Scientist: The target is UPF0282 protein Pars_1056 from Pyrobaculum arsenaticum: MEILPVGEESLGVRSMCLYVETRDVRILFDAGVSLAPRRFGLPPHPRELERARSVRGEIVRLAQQADIITVSHYHRDHFTPWYPSVYMATDGETYKKVYGGKKVLMKSPADLNWSQRRRHYGLAKALQEAGAKAVYADGGEWRIGGTVIRASPPLWHGPAGSKTGRVIAFAVSDGEERLVFVPDVEGPVEPEPVAFLEEVKPTVVVVGGPPTYLGWELERALQRLTEIIDIGPHTLVLAHHLLRDLAWREKIEAVLQRAEKRGVRVATYAGLLGRKDELLEAMRRDLYAAEPAAAQPAEEGIDEGD

The starting nanobody, numbered sequentially, is: QVQLVESGGALVQPGGSLRLSCAASGFTFSEYAMRWYRQAPGKEREWVAGISSGGYYTSYEDSVKGRFTISRDDARNTVYLQMNSLKPEDTAVYYCAAYRYDSSGSYYDYWGQGTQVTVSS

Predicted structure:
Amino acid sequence: MEILPVGEESLGVRSMCLYVETRDVRILFDAGVSLAPRRFGLPPHPRELERARSVRGEIVRLAQQADIITVSHYHRDHFTPWYPSVYMATDGETYKKVYGGKKVLMKSPADLNWSQRRRHYGLAKALQEAGAKAVYADGGEWRIGGTVIRASPPLWHGPAGSKTGRVIAFAVSDGEERLVFVPDVEGPVEPEPVAFLEEVKPTVVVVGGPPTYLGWELERALQRLTEIIDIGPHTLVLAHHLLRDLAWREKIEAVLQRAEKRGVRVATYAGLLGRKDELLEAMRRDLYAAEPAAAQPAEEGIDEGD
Amino acid sequence: QVQLVESGGALVQPGGSLRLSCAASGFTFSEYAMRWYRQAPGKEREWVAGISSGGYYTSYEDSVKGRFTISRDDARNTVYLQMNSLKPEDTAVYYCAAYRYDSSGSYYDYWGQGTQVTVSS
């Protein structure tokens, strides 16, 4: 199993895009990238815009090689939109390059709020126009040669009842490795993501970590992360929300100490690539302070709590 | 009183090297990013390099990448610009500046008086 990180906050953008290749299948998880339109009272810095364009280019390139693309939920950093966007680095044709002719495993539209229903409708229409083969994946299983792909039932995006809604996780097994992609569970906070992981018994976990920069539900998230470590993967990838905070390591120190005791490697996407974390959103004030920003195109109203 | 005092400007041959220093006082240096600017005769002041507070992010104008290195020593309240492979087009008055952004996106800045660098055969 080959695991290639594509986009994440440690790589300078909002994303969890991951490319996984087995002997039998090539999967691109959540082909999305976005930037926060406002953080610390500031729009994206030119360096963030450059990084979003670079990550979008890699998403397009890898999507053309992929057999399967996932949509875990309908937040803009988890799919490619059908419209032009500065902050998602798209033009009106990008979605065809990503989804054209692909099998798309996507979350069903059940229990979506109004904005997520609108995105689901627009994306479903765009997938048809691109000639993609979309399937609602919740609780499903697919066998491709020696590779098994499994989707979880819907899981809470953070605390139960949250307005952020629900996501699906994906497990991939090639007989040697078992990788589980658990986006946007914010820790997790609820027990159901851990129950899914206990059932799969993964060797690699890629999880959307707690939004430490907001300070919400941290104690519950730390407990859940401890439970995940105790399942015994060889690698735990802590991704996404926690990487919007420069102080994230200090806020999860107890989890890092437990992982060390249990021999579990903890990594970011940048760490998997042997690179330093480049938390550009968390650094936005430092970017502006060190480097003057030229006038840039602005985009309003696209950040809905991602 | 806030002060930024540049030093190390000199006359140097093409291909030579210089190190500029900027000593700061009168503010909490470790909370500020530091920048170098330059102004050639008849031209507008242009940004050259910057370093974040804490020193973990550096950036450079394209024409100086690979030749210039910005660094800081917070114990001495000093920012440096190491300039290698100097070219005649690097001839300018070099200024250091301190920048800080608050949580609302407003910023504060201080400026030095400048030091002359001349690259000539």

Colleague: All structures and binding effects here are predicted by computer rather than measured.

Scientist: What does Y56S/Y107W do to the nanobody?

Colleague: Predicted binding is greatly reduced. In CDR2, Tyr56 lies against target Met283 and hydrogen-bonds to target Asp286, while Tyr107 in CDR3 has no steady partner. The mutant cannot be placed reliably. Losing the Tyr56 contacts may contribute, but neither mutation is isolated.

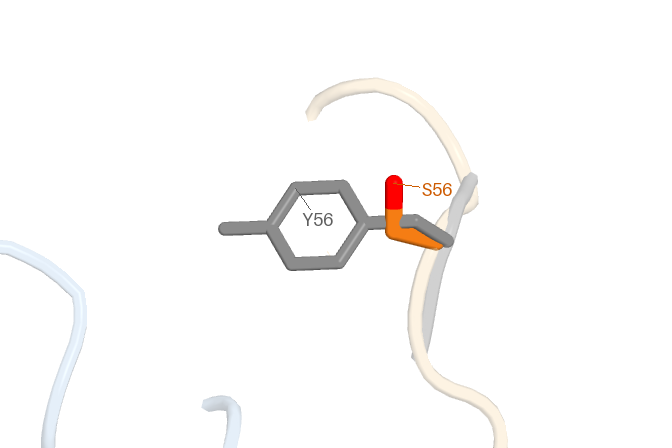
The Y56S site, with no target residue near enough to draw; close-ups show old side chains in gray, new ones in orange and target residues in blue. These views use one predicted model apiece and draw its polar contacts as dashes; the text goes by what most predictions agree on, which may be fewer bonds.

Scientist: How about Y57W/Y99L/S103Y?

Colleague: That design is predicted to bind worse. In CDR2, Trp57 keeps tyrosine's packing with target Met283 and Leu287 and adds Arg47 and Leu280, but loses Ala290 and a hydrogen bond to Glu291. In CDR3, Leu99 still meets target Ala289, and Tyr103 settles against target Phe40 and Arg285. Binder Ser53 gains a hydrogen bond to target Asp286. The losses at position 57 may outweigh these gains.

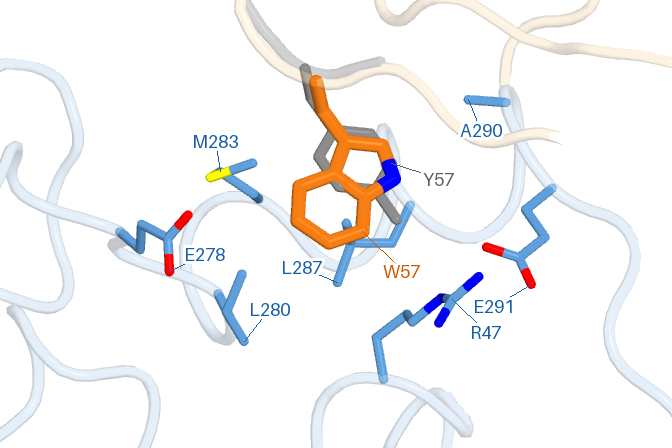
Y57W with target Arg47, Leu280, Met283, Leu287, Ala290 and Glu291.

Scientist: And Y56R/R100Y?

Colleague: The pair is predicted to impair binding severely. Binder Tyr56 is again removed, whereas Arg100 in CDR3 has no consistent contact to lose. The resulting placement is too uncertain to interpret.

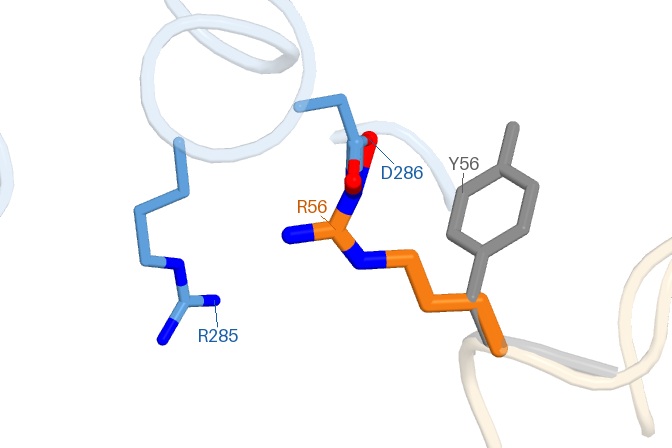
Y56R, overlaid in the new pose, with target Arg285 and Asp286.

Scientist: What happens with S53R/G54S/Y56S/R100Y?

Colleague: Predicted binding is improved, and this becomes the template, the design that further mutations build on. In CDR2, Ser53 only grazes target Asp286, but Arg53 forms a salt bridge with it, despite the target's positive Arg285 nearby. Binder Ser56 just brushes target Met283, binder Ser52 stops packing against Asp286, and positions 54 and 100 stay unengaged. The salt bridge plausibly compensates for losing Tyr56, though four mutations share the result.

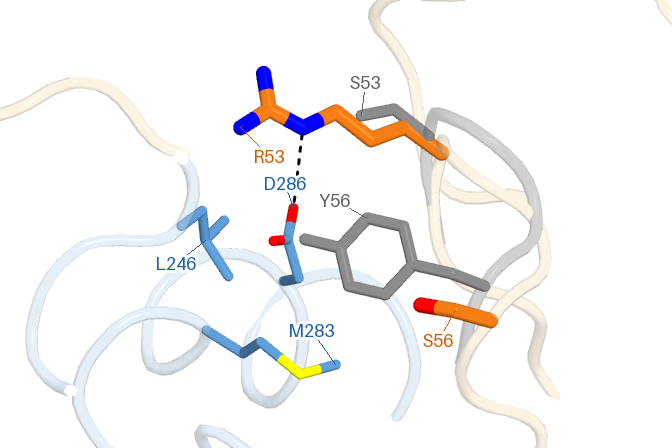
Y56S and S53R with target Leu246, Met283 and Asp286.

Scientist: What about I51K/Y101M?

Colleague: It is predicted to destabilize the complex greatly. Ile51 in CDR2 only skims target Ala290, but Tyr101 in CDR3 nestles among target Leu42, Arg285, Tyr288 and Ala289. No dependable pose emerges for the mutant. Methionine may be a poor substitute for that broad ring, or lysine may disturb CDR2.

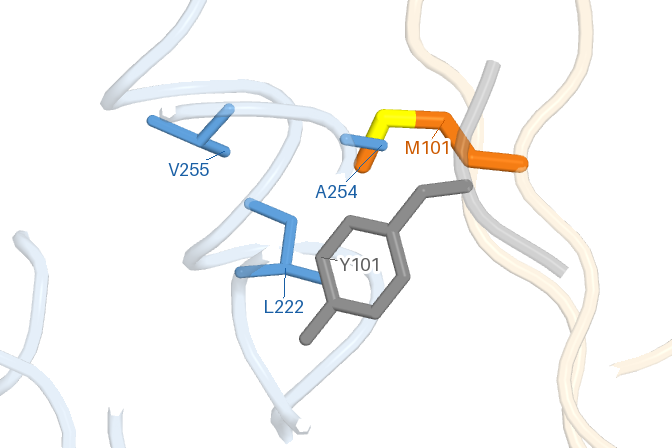
Y101M, overlaid in the new pose, with target Leu222, Ala254 and Val255.

Scientist: Suppose the arginine moves along, with R53S/S54R?

Colleague: The design is predicted to bind far worse. The salt bridge to target Asp286 goes, and the nanobody has no clear placement. Position 54 makes no steady contact in the template, so the charge probably needs to sit at 53.

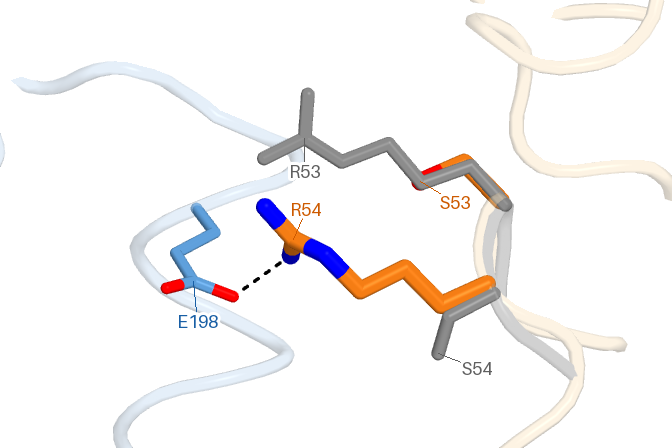
R53S/S54R, overlaid in the new pose, with target Glu198.

Scientist: What does S106T do?

Colleague: Predicted binding is essentially unchanged, so the template stays. Neither side chain at this CDR3 position engages the target. Elsewhere, binder Tyr57 loses a hydrogen bond to target Arg47, and binder Ser59 its packing against target Glu291, apparently at little cost.

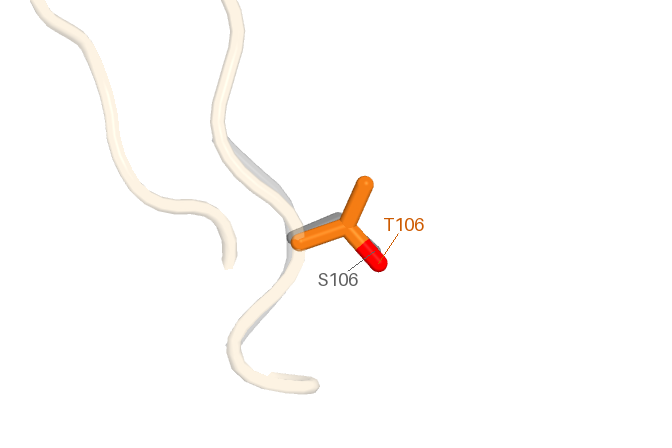
S106T, with no target residue near enough to draw.

Scientist: And S56T/K65R?

Colleague: Together they are predicted to be harmful. Binder position 56 loses its light touch on target Met283, and framework position 65 has no steady partner before or after. The nanobody adopts a different pose, which these small contact changes do not explain.

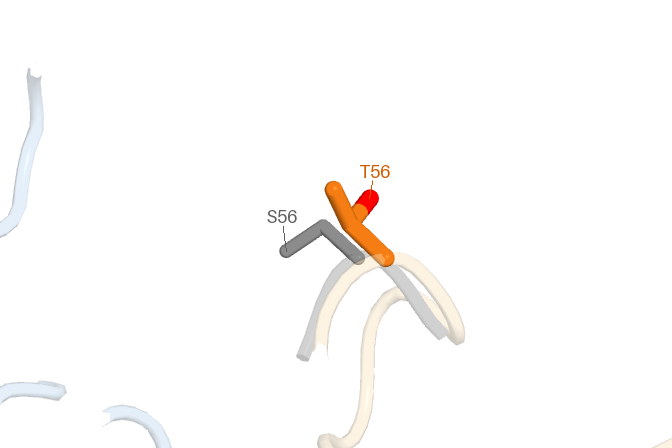
S56T, overlaid in the new pose, with no target residue near enough to draw.

Scientist: How does S54G/S103E/S106T fare?

Colleague: It is predicted to bind slightly better and becomes the template. Binder Glu103, like the serine, only grazes target Phe40, Gly41 and Arg285, while positions 54 and 106 remain unengaged. Attraction between glutamate and Arg285 could help, but the contacts show no clear cause.

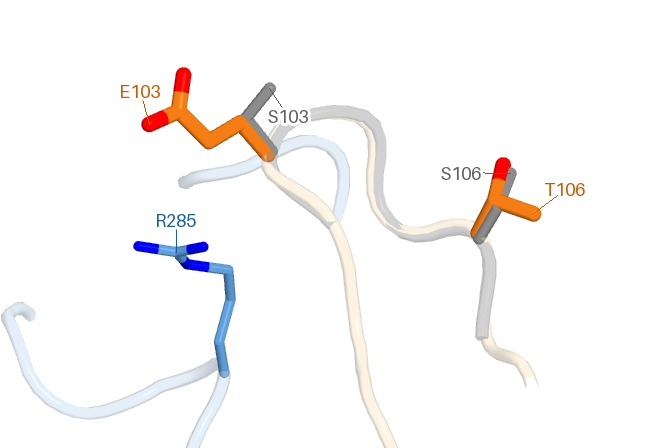
S103E and S106T with target Arg285.

Scientist: What about A33G/S56T/E61A/D62R/T106K?

Colleague: This set is predicted to improve binding and is carried forward as the template. In CDR1, Ala33 rests against target Ala289 and Ala290, whereas glycine hardly reaches Ala289. Binder Ser52 regains its packing with target Asp286, and Thr56 brushes target Met283 as serine does. Framework positions 61 and 62 and CDR3 position 106 still lack steady contacts. Removing a methyl group at 33 might let the neighboring loop settle closer, but no single mutation can take the credit.

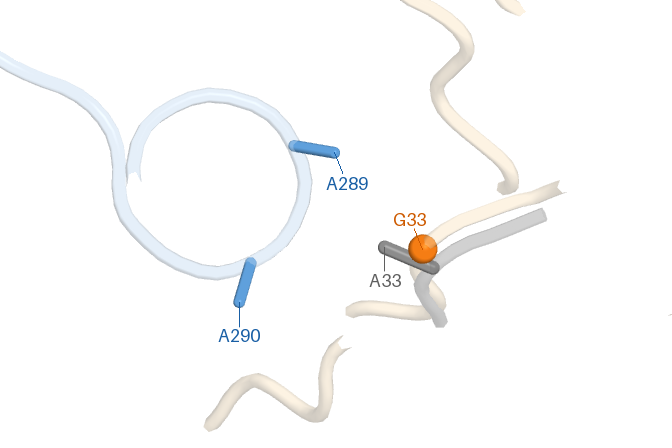
A33G with target Ala289 and Ala290.

Scientist: And G33A/R62D/K65R?

Colleague: Predicted binding is slightly reduced. Binder Ala33 recovers its contacts with target Ala289 and Ala290, but binder Ser52 comes away from target Asp286. Positions 62 and 65 remain unengaged. This fits a trade-off between packing at 33 and at 52.

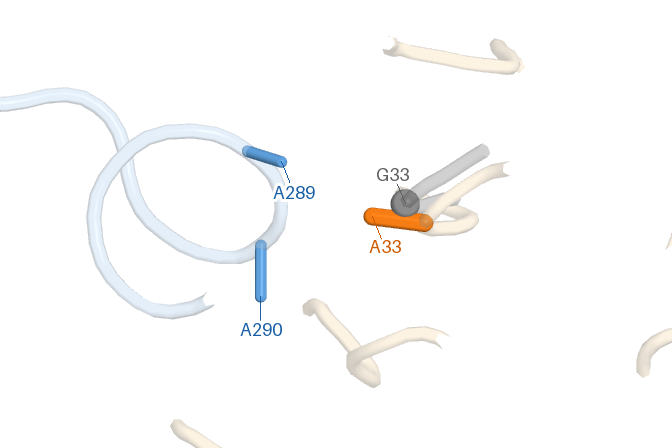
G33A with target Ala289 and Ala290.

Scientist: What of T56S/R62D/K65R?

Colleague: These are predicted to be harmless, leaving the template in place. Either residue at 56 skims target Met283, and the framework positions again have no steady partners. Since the previous design shares R62D/K65R, its slight loss may come from G33A.

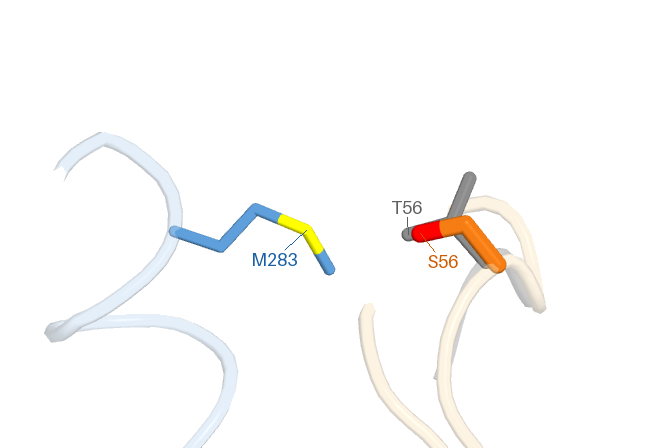
T56S with target Met283.

Scientist: What happens with G33I/Y101D?

Colleague: Predicted binding is sharply reduced, with no trustworthy pose. Isoleucine may crowd target Ala289, and aspartate puts a short, charged group where the binder's ring meets target Leu42, Arg285, Tyr288 and Ala289. Either could be responsible.

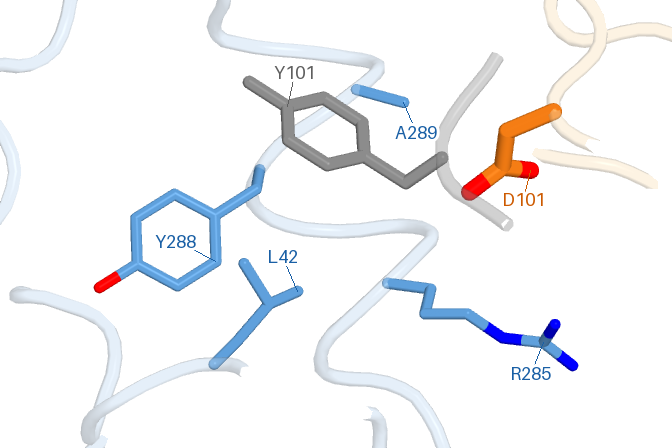
Y101D with target Leu42, Arg285, Tyr288 and Ala289.

Scientist: How about T58K?

Colleague: It is predicted to bind about as well, and the template stays. Neither threonine nor lysine at this CDR2 position holds on to the target, which probably explains the tolerance.

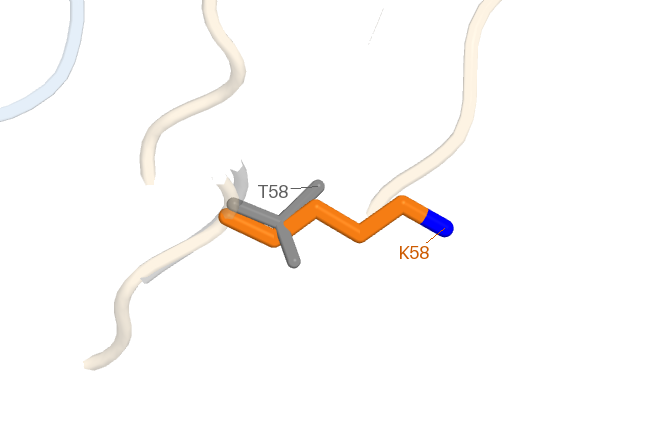
T58K, with no target residue near enough to draw.

Scientist: And S104Y?

Colleague: Predicted binding is about the same, so it is not kept. In CDR3, the larger ring touches target Phe40 and Gly41 as lightly as serine does. Binder Tyr100 gains a hydrogen bond to target Arg285, without evident benefit.

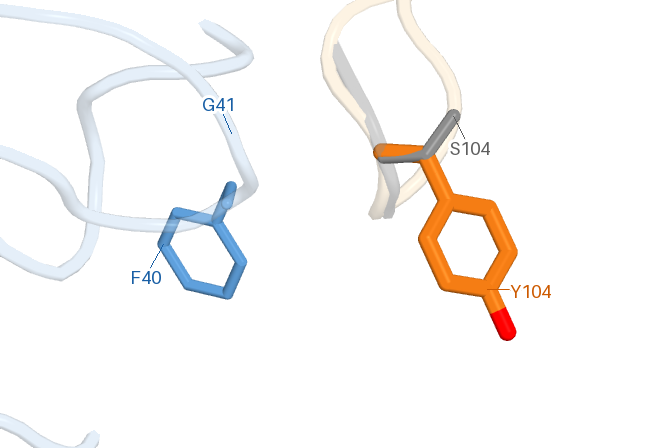
S104Y with target Phe40 and Gly41.

Scientist: Which design is best overall?

Colleague: The template carrying A33G/S53R/Y56T/E61A/D62R/R100Y/S103E/S106K, which has a confidently modelled interface and is predicted to bind far better than the start: QVQLVESGGALVQPGGSLRLSCAASGFTFSEYGMRWYRQAPGKEREWVAGISRGGTYTSYARSVKGRFTISRDDARNTVYLQMNSLKPEDTAVYYCAAYYYDESGKYYDYWGQGTQVTVSS

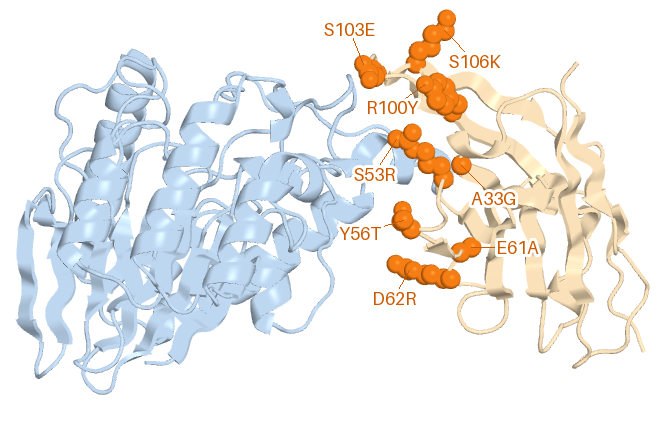
The final complex, with the target pale blue, the binder pale orange and side chains that differ from the start as orange spheres.

Scientist: So what does this target want from a binder?

Colleague: The predictions favor gripping the target from Arg285 to Pro292, where a helix runs into a loop. On the binder, that means a long positive side chain at 53 for target Asp286, with Ser52 packing alongside. They also favor tyrosine at 57, to pack against the helix and hydrogen-bond to target Glu291, and an aromatic ring at 101 against target Leu42 and Tyr288.

Binder Arg35, Trp47 and Gly105 hydrogen-bond to the target's backbone, and Ser59 to its Glu291, though none is varied here. Binder Tyr99 covers target Ala289.

The predictions lean toward a very small residue at 33, and against shifting the arginine to 54, replacing Tyr57 or Tyr101, or removing Tyr56 without Arg53 present. These preferences are inferred from combined mutations. Extra bulk alone at binder positions 58, 104 or 106 brings no predicted gain.